Antibody mutations against a Stenotrophomonas phage tail assembly protein

The target is a phage tail assembly protein from Stenotrophomonas: MLRLARTNTVHLPVELRIPTDQPNVFATGTIQCQVKILAREEIKAIQDNPVEDEEYLRKILVSVAGLGDADGKAIEGDAALEEVFNGPFFAFLQPAIIGAYFDQFGRAHVKNSKPSRGR

The starting binder is an antibody Fv: VH: QVQLVQSGAEVKKPGSSVKVSCKASGGTLRNPVDSWVRQAPGQGLEYLGWIVPLTGETKYNEKFKGRVTITADKSTSTAYMELSSLRSEDTAVYYCARDNGIALPYSNGGEYWGQGTMVTVSS VL: DVVMTQSPLSLPVTLGQPASISCRSSQSLYHFGLGNLLYWFQQRPGQSPRRLIYKAKKRDSGVPDRFSGSGSGTDFTLKISRVEAEDVGVYYCMQSLHFPLTFGQGTKLEIK

Backbone model:
């Protein structure tokens, strides 16, 4: 039996490959995001008045779990969201998250780029 | 506002290479994507490829079969396009363009454009 | 490659009158989350291209409100409500959903 979620949020696993300070050494792993399934009206509003990709991400991204700092301490809650939007690794985190979102919830197989995911 | 300033015009012989620079100044896009586009005399616009300077990721138009290489130097805010094995058909004005592309690093055709660099290929 | 077909290729217009440029793509430019990835550029004589409209409908900063974009999927239109002398140039549509990014042939707008 297929069960639908009671809320408009679902889990989205996101694979990451982030450069380190060592040549050819990467931090790899999977983080768990909670993301919104936008209502039809919300999608149409965005299509009628397009927004930048970061604003789109702010509309859909609810939470991020599985991030740690350099000491291995968990980065959670609002601090994790702050890391995605304003941290030093935003250029790797944002494409990976929204790319995984569109791969899971869209028909965006033909694009001018690929999500920044681990190989 | 962002300004893009390109290197000067070049005259090249067939079979050689050209490297055009594009320096950005005056502002900061959060997620810049640098694109290269060319226009042969009296012709339309042709897309060569893009680079994401923050990550170094590139994508090239297959038409050029590996003759095009796009690089970026974050420390100088300068992008470069190199076209090798030049032919007379490569005579064109070469433009750099920059826009903001974050989650799917792709060009939106360029919010800011350089002044163009004329490359003439003749024997 | 996605073929972008513009019509007309030459557009003589009386000053102060409206102008309309059509762009048709060989594939849909619709993205379910981002909308239509279609862009309009103006290239004045001797100048670099300037983006006027992004994502089919949105004017860039500093673009006069007499310029508007519409359409979806494969059929798009750029309109100029009242043509001014400074509007002379070549107009290109471009798509960015499919790689490589491709441009239409251009529409040369002239004052007659």
């Amino acid at each position: 039996m297929l069960r639908l979620a009671r809320t408009n949020t679902v889990h989205l696993p996101v694979e990451l490959r982030i450069p380190t300070d060592q040549p050819n050494v990467f931090a790899t792993g999977t983080i768990q995001c909670q993301v919104k399934i936008l209502a039809r009206e919300e999608i149409k509003a965005i299509q009628d008045n397009p927004v930048e990709d970061e604003e789109y991400l702010r509309k859909i991204l609810v939470s991020v779990a599985g991030l740690g700092d350099a000491d291995g301490k968990a980065i959670e809650g609002d601090a994790a969201l702050e890391e995605v939007f304003n941290g030093p690794f935003f250029a790797f985190l944002q494409p990976a998250i929204i790319g995984a979102y569109f791969d899971q919830f869209g028909r965006a197989h033909v694009k001018n780029s690929k999500p920044s995911r681990g190989r | 506002q962002v300004q893009l300033v390109q290197s000067g015009a070049e005259v090249k012989k067939p079979g050689s290479s050209v490297k055009v620079s594009c320096k950005a100044s005056g502002g900061t896009l959060r997620n810049p994507v640098d694109s290269w586009v060319r226009q042969a005399p009296g012709q339309g616009l042709e897309y060569l490829g893009w680079i994401v300077p923050l990550t170094g990721e590139t994508k090239y138009n297959e038409k050029f079969k590996g003759r095009v290489t796009i690089t970026a130097d974050k420390s100088t805010s300068t992008a470069y396009m190199e076209l090798s094995s030049l032919r007379s058909e490569d005579t064109a004005v070469y433009y750099c363009a920059r826009d903001n592309g974050i989650a799917l690093p792709y060009s939106n055709g360029g919010e800011y454009w350089g002044q163009g660099t004329m490359v003439t290929v003749s024997s | 490659d996605v073929v972008m077909t513009q019509s007309p290729l030459s557009l003589p217009v009386t000053l102060g009158q409206p102008a309309s440029i059509s762009c048709r793509s060989s594939q849909s430019l619709y993205h379910f989350g981002l909308g239509n990835l279609l862009y309009w550029f103006q290239q004045r004589p001797g100048q670099s291209p300037r983006r006027l409209i992004y994502k089919a409908k949105k004017r860039d900063s500093g673009v006069p409100d007499r310029f508007s974009g519409s359409g979806s999927g494969t059929d798009f239109t750029l309109k100029i409500s009242r043509v001014e002398a400074e509007d002379v140039g070549v107009y290109y549509c471009m798509q960015s959903l499919h790689f490589p990014l491709t441009f239409g042939q251009g529409t040369k707008l002239e004052i007659k």

The site on the target is mostly helical. It includes nonpolar and aromatic residues such as I43, Y56, F90, A91, F92, P95, I98 and F102, alongside polar Q47 and acidic D48, D53 and E54. Loops supply P50, E52 and R107.

All structures and binding outcomes here are computed predictions, with no laboratory measurement behind them. Numbering runs sequentially along each chain, without an antibody numbering scheme. Each candidate is made from and compared with the incumbent, the best design so far. At first this is the starting design, whose placement on the target is uncertain.

1. Problem: What follows from heavy-chain P to Y at position 105 (CDR-H3) and light-chain K to N at position 57 (CDR-L2)? Solution: The candidate is predicted to bind worse, so the start remains the incumbent. One mutation exchanges a backbone-restraining proline for a bulky aromatic, and the other removes a positive charge. Neither design is placed reliably, so contacts cannot explain the decline.

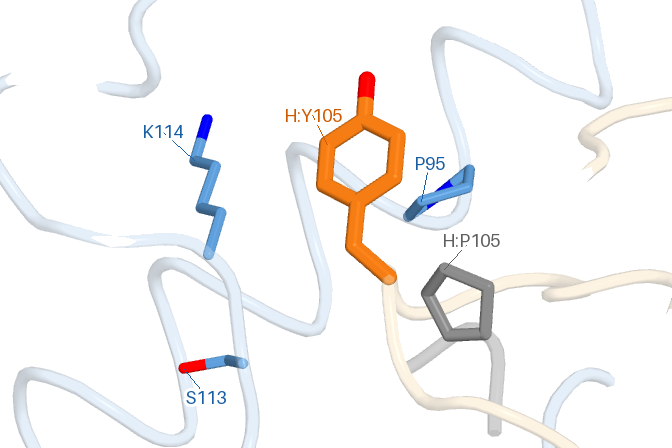
Heavy-chain P to Y at position 105 is shown with target P95, S113 and K114, with the old side chain gray, the new one orange and target residues blue. Dashes in these pictures mark polar contacts in a single prediction; the text goes by what most predictions agree on, which may be fewer bonds.

2. Problem: How does the design fare with heavy-chain Y to Q at position 106 (CDR-H3) and light-chain K to D at position 55 (CDR-L2)? Solution: Computed binding goes down, and neither mutation is kept. The heavy chain gives up an aromatic ring while the light chain reverses a charge. With the binding geometry still unsettled, the cause is unclear.

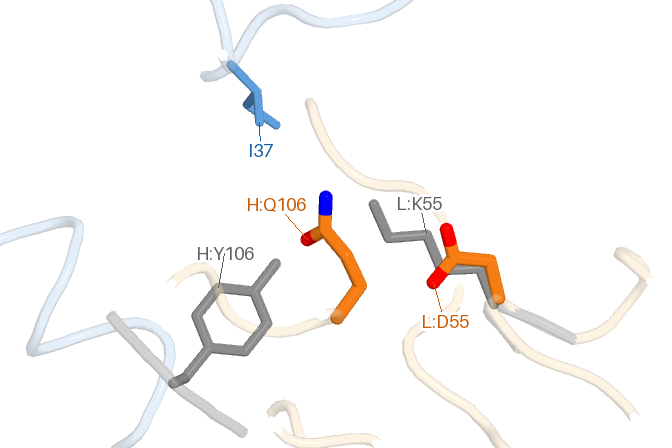
Heavy-chain Y to Q at position 106 and light-chain K to D at position 55 appear with target I37, the old binder overlaid on the new pose.

3. Problem: What if heavy-chain CDR-H3 takes both I to N at position 102 and Y to L at position 106? Solution: Predicted affinity decreases, and the start stays. The loop loses a branched hydrophobic side chain at one position and a ring and hydroxyl at the other. Either could matter, but there are no dependable contacts to judge by.

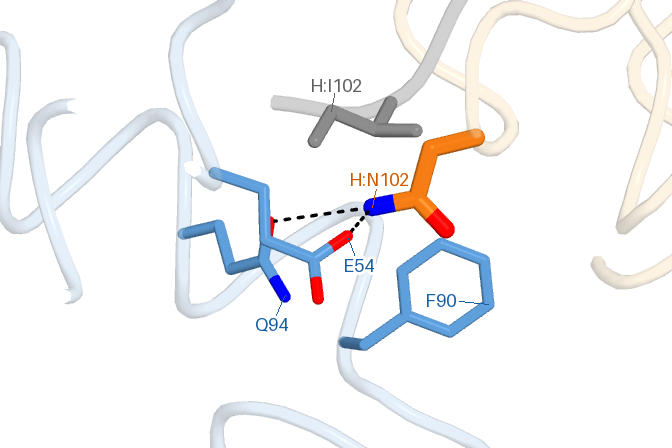
Heavy-chain I to N at position 102 appears with target E54, F90 and Q94, the old binder overlaid on the new pose.

4. Problem: What comes of heavy-chain T to M at position 55 (CDR-H2) and light-chain K to H at position 58 (CDR-L2)? Solution: This candidate is predicted to bind better and becomes the incumbent, carrying both mutations forward. The antibody now has a well-defined placement. The methionine rests against target F92, while the histidine hydrogen-bonds to the backbone of target Q47 and lies against target D48 and P50. A long, flexible nonpolar side chain plausibly fits an aromatic surface better than threonine does, and histidine offers both a flat ring and hydrogen bonding. Because the mutations arrive together, neither can take sole credit.

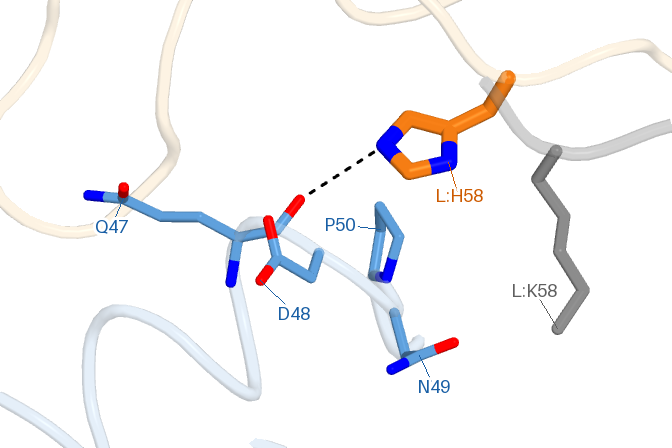
Light-chain K to H at position 58 is shown with target Q47, D48, N49 and P50.

5. Problem: What is the effect of heavy-chain M to S at position 55 (CDR-H2) and heavy-chain A to E at position 103 (CDR-H3)? Solution: Computed binding goes down sharply, and the incumbent stays. In the incumbent, the methionine meets target F92 and the alanine backbone hydrogen-bonds to target D53; the candidate has no reliable placement. Serine is probably too short and polar to replace the methionine, and glutamate may be repelled by the aspartate.

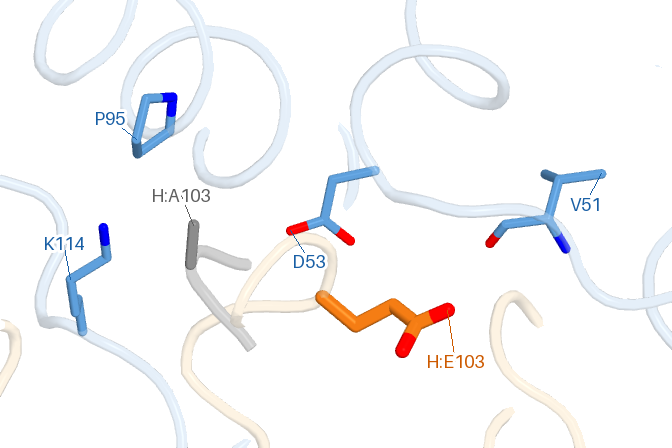
Heavy-chain A to E at position 103 is overlaid on the incumbent's pose, with target V51, D53, P95 and K114.

6. Problem: What happens with heavy-chain N to D at position 31 (CDR-H1) and heavy-chain L to D at position 104 (CDR-H3)? Solution: Predicted affinity decreases greatly, so both are set aside. The asparagine only grazes target A91 and P95, whereas the leucine sits against target P95 and bonds through its backbone to target D53. After mutation the pose is uncertain. Adding carboxylates near nonpolar and acidic residues is a likely cost, as is losing the leucine's packing.

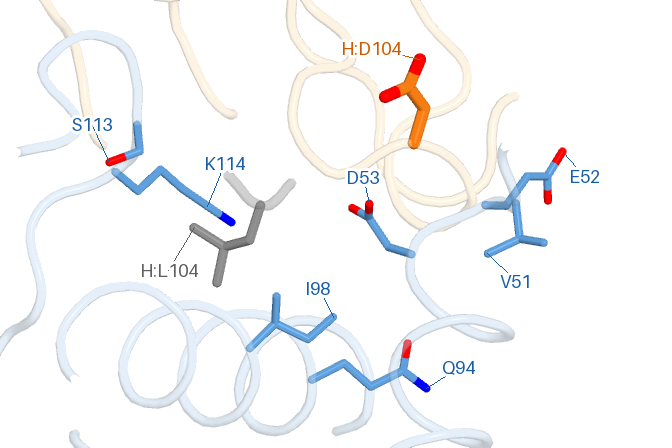
Heavy-chain L to D at position 104 is overlaid on the incumbent's pose, with target residues including E52, D53, Q94 and I98.

7. Problem: How do heavy-chain R to Y at position 30 (CDR-H1) and heavy-chain N to T at position 100 (CDR-H3) compare with the incumbent? Solution: Predicted affinity is about the same, and the incumbent is retained. The arginine forms a salt bridge with target E54 and leans on target F90. Tyrosine keeps the latter contact and hydrogen-bonds to target Q94 instead. The asparagine's faint contact with target E52 gives way to a threonine with no steady partner. The pose also shifts, losing the backbone bond from heavy-chain A103 to target D53 and the contact of light-chain K55 with target P50. Gains and losses may roughly cancel.

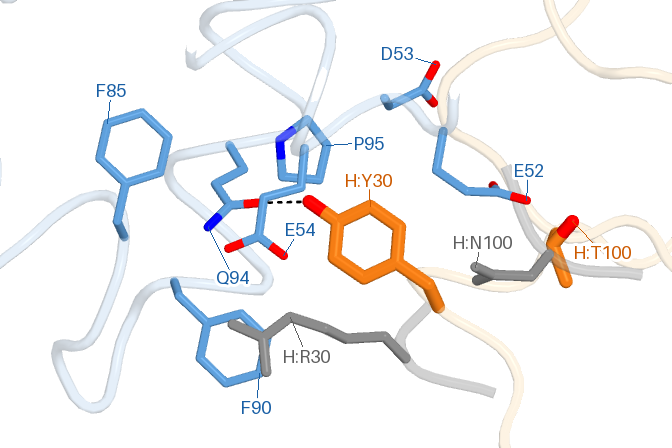
Heavy-chain R to Y at position 30 and N to T at position 100 appear with target residues including E52, E54, F90 and Q94.

8. Problem: What about heavy-chain R to L at position 30 (CDR-H1) with light-chain L to N at position 34 (CDR-L1)? Solution: The candidate is predicted to bind far worse and is dropped. It has no trustworthy pose. Leucine cannot reproduce the arginine's salt bridge to target E54, and asparagine replaces a leucine nestled against target Y56 and F102. Since candidate 7 does without that salt bridge, the lost light-chain packing is a reasonable suspect, although tyrosine there supplies a hydrogen bond that leucine cannot.

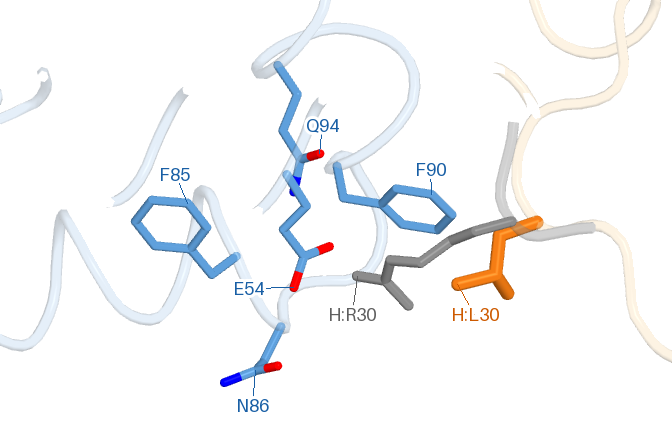
Heavy-chain R to L at position 30 is overlaid on the incumbent's pose, with target E54, F85, N86, F90 and Q94.

9. Problem: What results from heavy-chain L to K at position 104 (CDR-H3) and light-chain F to N at position 32 (CDR-L1)? Solution: Computed binding goes down steeply, leaving the incumbent in place. Beforehand, the leucine contacts target P95 and the phenylalanine contacts target I43, with backbone bonds to target D53 and Q47 respectively. Afterward, no placement is dependable. Both charges now accompany a large decline at heavy-chain 104, which hints that its nonpolar character matters, though each comes with a second mutation.

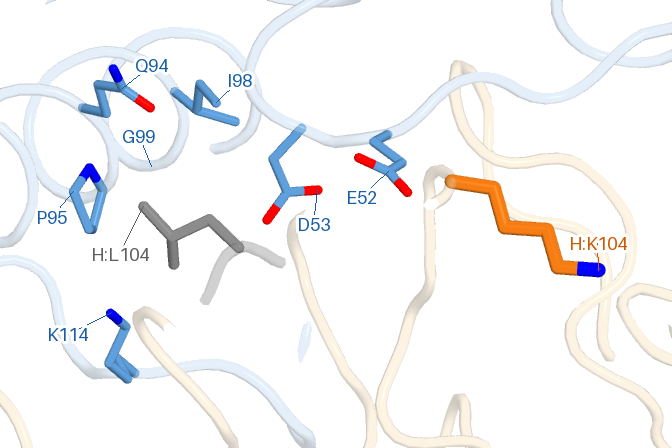
Heavy-chain L to K at position 104 is overlaid on the incumbent's pose, with target residues including D53, P95 and I98.

10. Problem: How does binding respond to heavy-chain G to N at position 101 (CDR-H3) and light-chain H to R at position 58 (CDR-L2)? Solution: In the prediction, the candidate scores far below the incumbent and is not kept. Its pose is unresolved. The glycine only brushes target D53 but may permit a loop shape that a side chain hinders. Arginine, long and charged, may fit poorly where the compact histidine meets target Q47, D48 and P50.

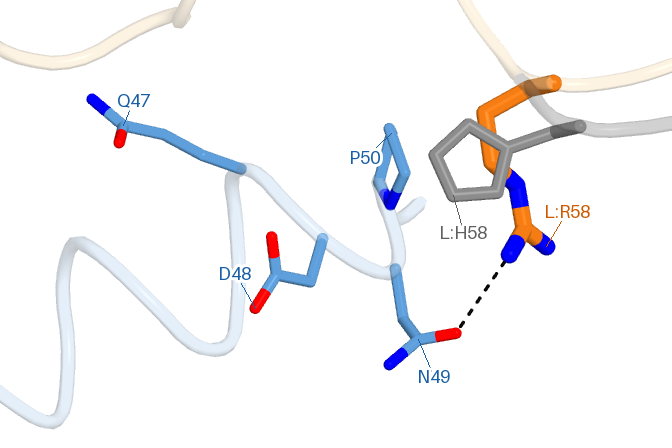
Light-chain H to R at position 58 is shown with target Q47, D48, N49 and P50.

11. Problem: What follows from heavy-chain P to S at position 105 (CDR-H3) and light-chain H to K at position 58 (CDR-L2)? Solution: Predicted affinity decreases by a wide margin, and the incumbent stands. The proline makes only glancing contact with target N112 and S113, so any contribution may lie in stiffening its loop. Restoring lysine removes the ring that rests on target D48 and P50 and bonds to target Q47. The placement becomes uncertain again, even with heavy-chain M55 still present.

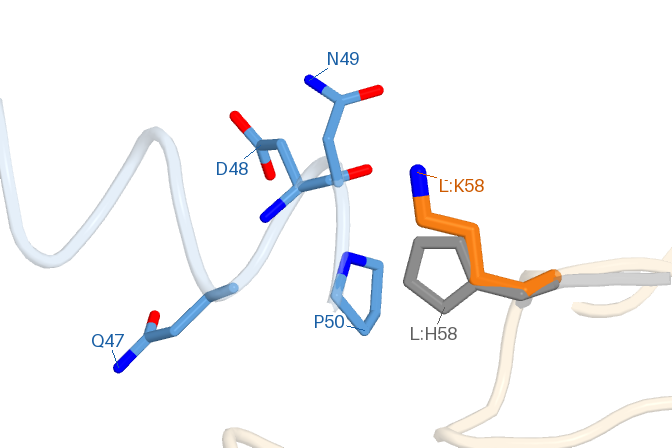
Light-chain H to K at position 58 is overlaid on the incumbent's pose, with target Q47, D48, N49 and P50.

12. Problem: What happens with heavy-chain Y to H at position 106 (CDR-H3) and light-chain Y to F at position 30 (CDR-L1)? Solution: The candidate is predicted to bind much worse, and both tyrosines stay. The heavy-chain tyrosine lies against target N112, and the light-chain one hydrogen-bonds to target Q47. Histidine offers a smaller ring and phenylalanine lacks the hydroxyl, so either may account for the loss of a defined pose. Keeping both positions aromatic is not enough here.

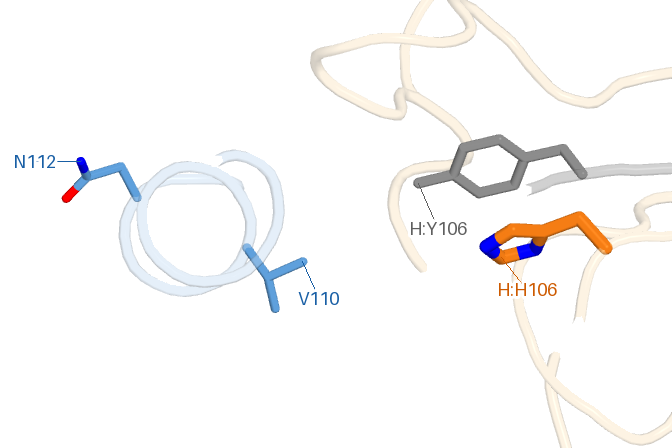
Heavy-chain Y to H at position 106 is shown with target V110 and N112.

13. Problem: What is the effect of heavy-chain L to Y at position 54 (CDR-H2) and light-chain F to D at position 32 (CDR-L1)? Solution: Computed binding goes down, so the incumbent remains. Tyrosine keeps the leucine's contact with target A91 and adds target F90. Aspartate preserves the backbone bond to target Q47 but trades packing against target I43 for contact and a salt bridge with target R107. Elsewhere, heavy-chain I102 gains a backbone bond to target D53 and contact with target I98, and light-chain L97 reaches target A108. These gains do not explain the decline; perhaps the lost hydrophobic contact outweighs them.

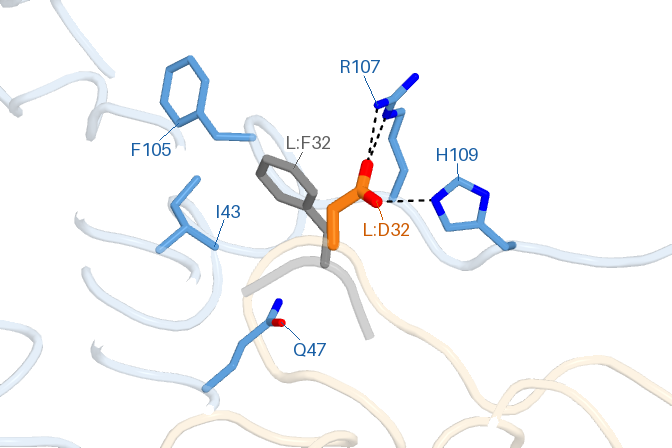
Light-chain F to D at position 32 is shown with target I43, Q47, F105, R107 and H109.

14. Problem: What comes of heavy-chain S to E at position 107 (CDR-H3) and light-chain H to D at position 58 (CDR-L2)? Solution: Predicted affinity decreases sharply, and neither mutation is adopted. The serine scarcely reaches target N112, while the histidine engages target Q47, D48 and P50. The candidate cannot be placed reliably. Aspartate would put a negative charge beside target D48 and offer no ring for packing, although the new glutamate may also contribute.

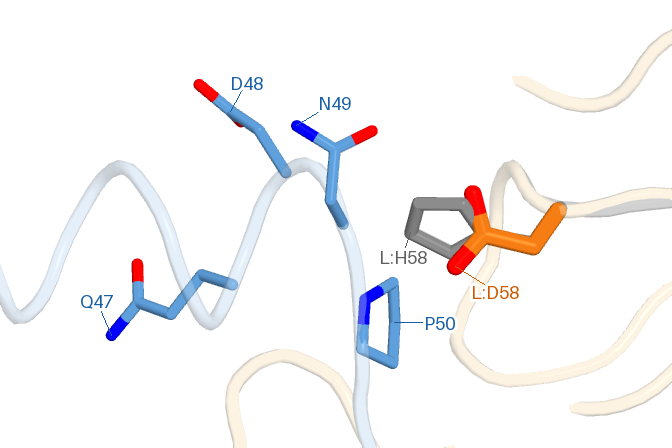
Light-chain H to D at position 58 is overlaid on the incumbent's pose, with target Q47, D48, N49 and P50.

15. Problem: How does the design fare with light-chain G to F at position 33 (CDR-L1) and light-chain H to E at position 98 (CDR-L3)? Solution: It is predicted to bind far better and becomes the incumbent with both mutations. The glycine offers only a backbone hydrogen bond to target Y56; phenylalanine instead settles among target I43, Y56, Y101, F102, F105 and G106. The histidine just skims target N112, whereas glutamate forms a salt bridge with target R107. The pose shifts, bringing heavy-chain M55 against target A91, while heavy-chain I102 gains a backbone bond to target D53 and contact with target I98. Filling an aromatic pocket and pairing opposite charges both plausibly help, but their shares cannot be separated.

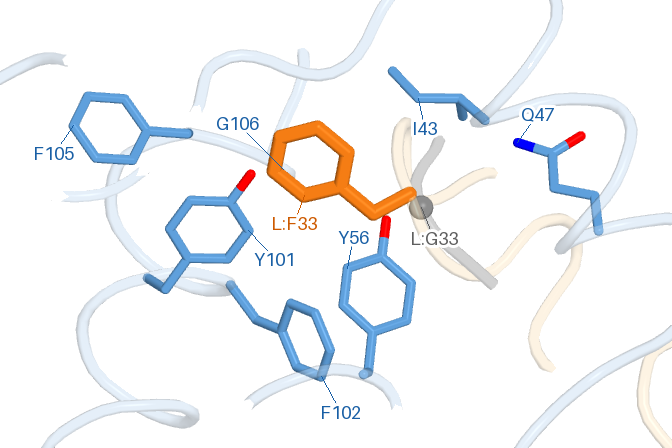
Light-chain G to F at position 33 is shown with target I43, Q47, Y56, Y101, F102, F105 and G106.

The best design overall is candidate 15, predicted to bind far better than the start. Its new residues are heavy-chain M55 and light-chain F33, H58 and E98.

Its sequence is: VH: QVQLVQSGAEVKKPGSSVKVSCKASGGTLRNPVDSWVRQAPGQGLEYLGWIVPLMGETKYNEKFKGRVTITADKSTSTAYMELSSLRSEDTAVYYCARDNGIALPYSNGGEYWGQGTMVTVSS VL: DVVMTQSPLSLPVTLGQPASISCRSSQSLYHFFLGNLLYWFQQRPGQSPRRLIYKAKHRDSGVPDRFSGSGSGTDFTLKISRVEAEDVGVYYCMQSLEFPLTFGQGTKLEIK

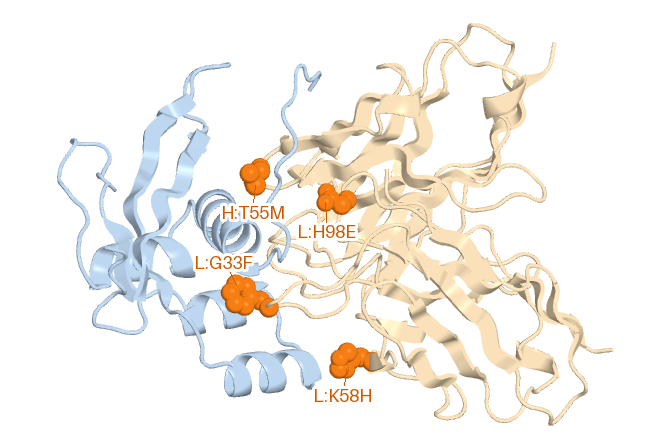
The whole final complex shows the target in pale blue and the binder in pale orange, with side chains that differ from the start as orange spheres.

Against this target, the predictions favor nonpolar packing in two main patches. Light-chain CDR-L1 covers the region around target I43, Y56 and F102, with aromatics at positions 32 and 33 and leucine at 34. Heavy-chain L54 and M55 supply flexible hydrophobic side chains to the patch formed by target F90, A91, F92 and P95.

Around these patches, they favor closely matched polar groups: histidine at light-chain 58 for target Q47, D48 and P50, a tyrosine hydroxyl at light-chain 30 for target Q47, and an acid at light-chain 98 for target R107. In the final model, nonpolar heavy-chain I102 and A103 present their backbones to target D53, and heavy-chain Y106 hydrogen-bonds to target D103 and R107. Heavy-chain position 30 appears to accept arginine or tyrosine, each combining packing with a polar contact.

The predictions disfavor acids near target D48 and D53, charged replacements for light-chain H58 or heavy-chain L104, and small polar residues in the hydrophobic patches, even when a salt bridge comes with the exchange. Every candidate that replaces heavy-chain P105 or Y106 also fares worse. Because all mutations come in pairs, these preferences for individual positions remain inferences.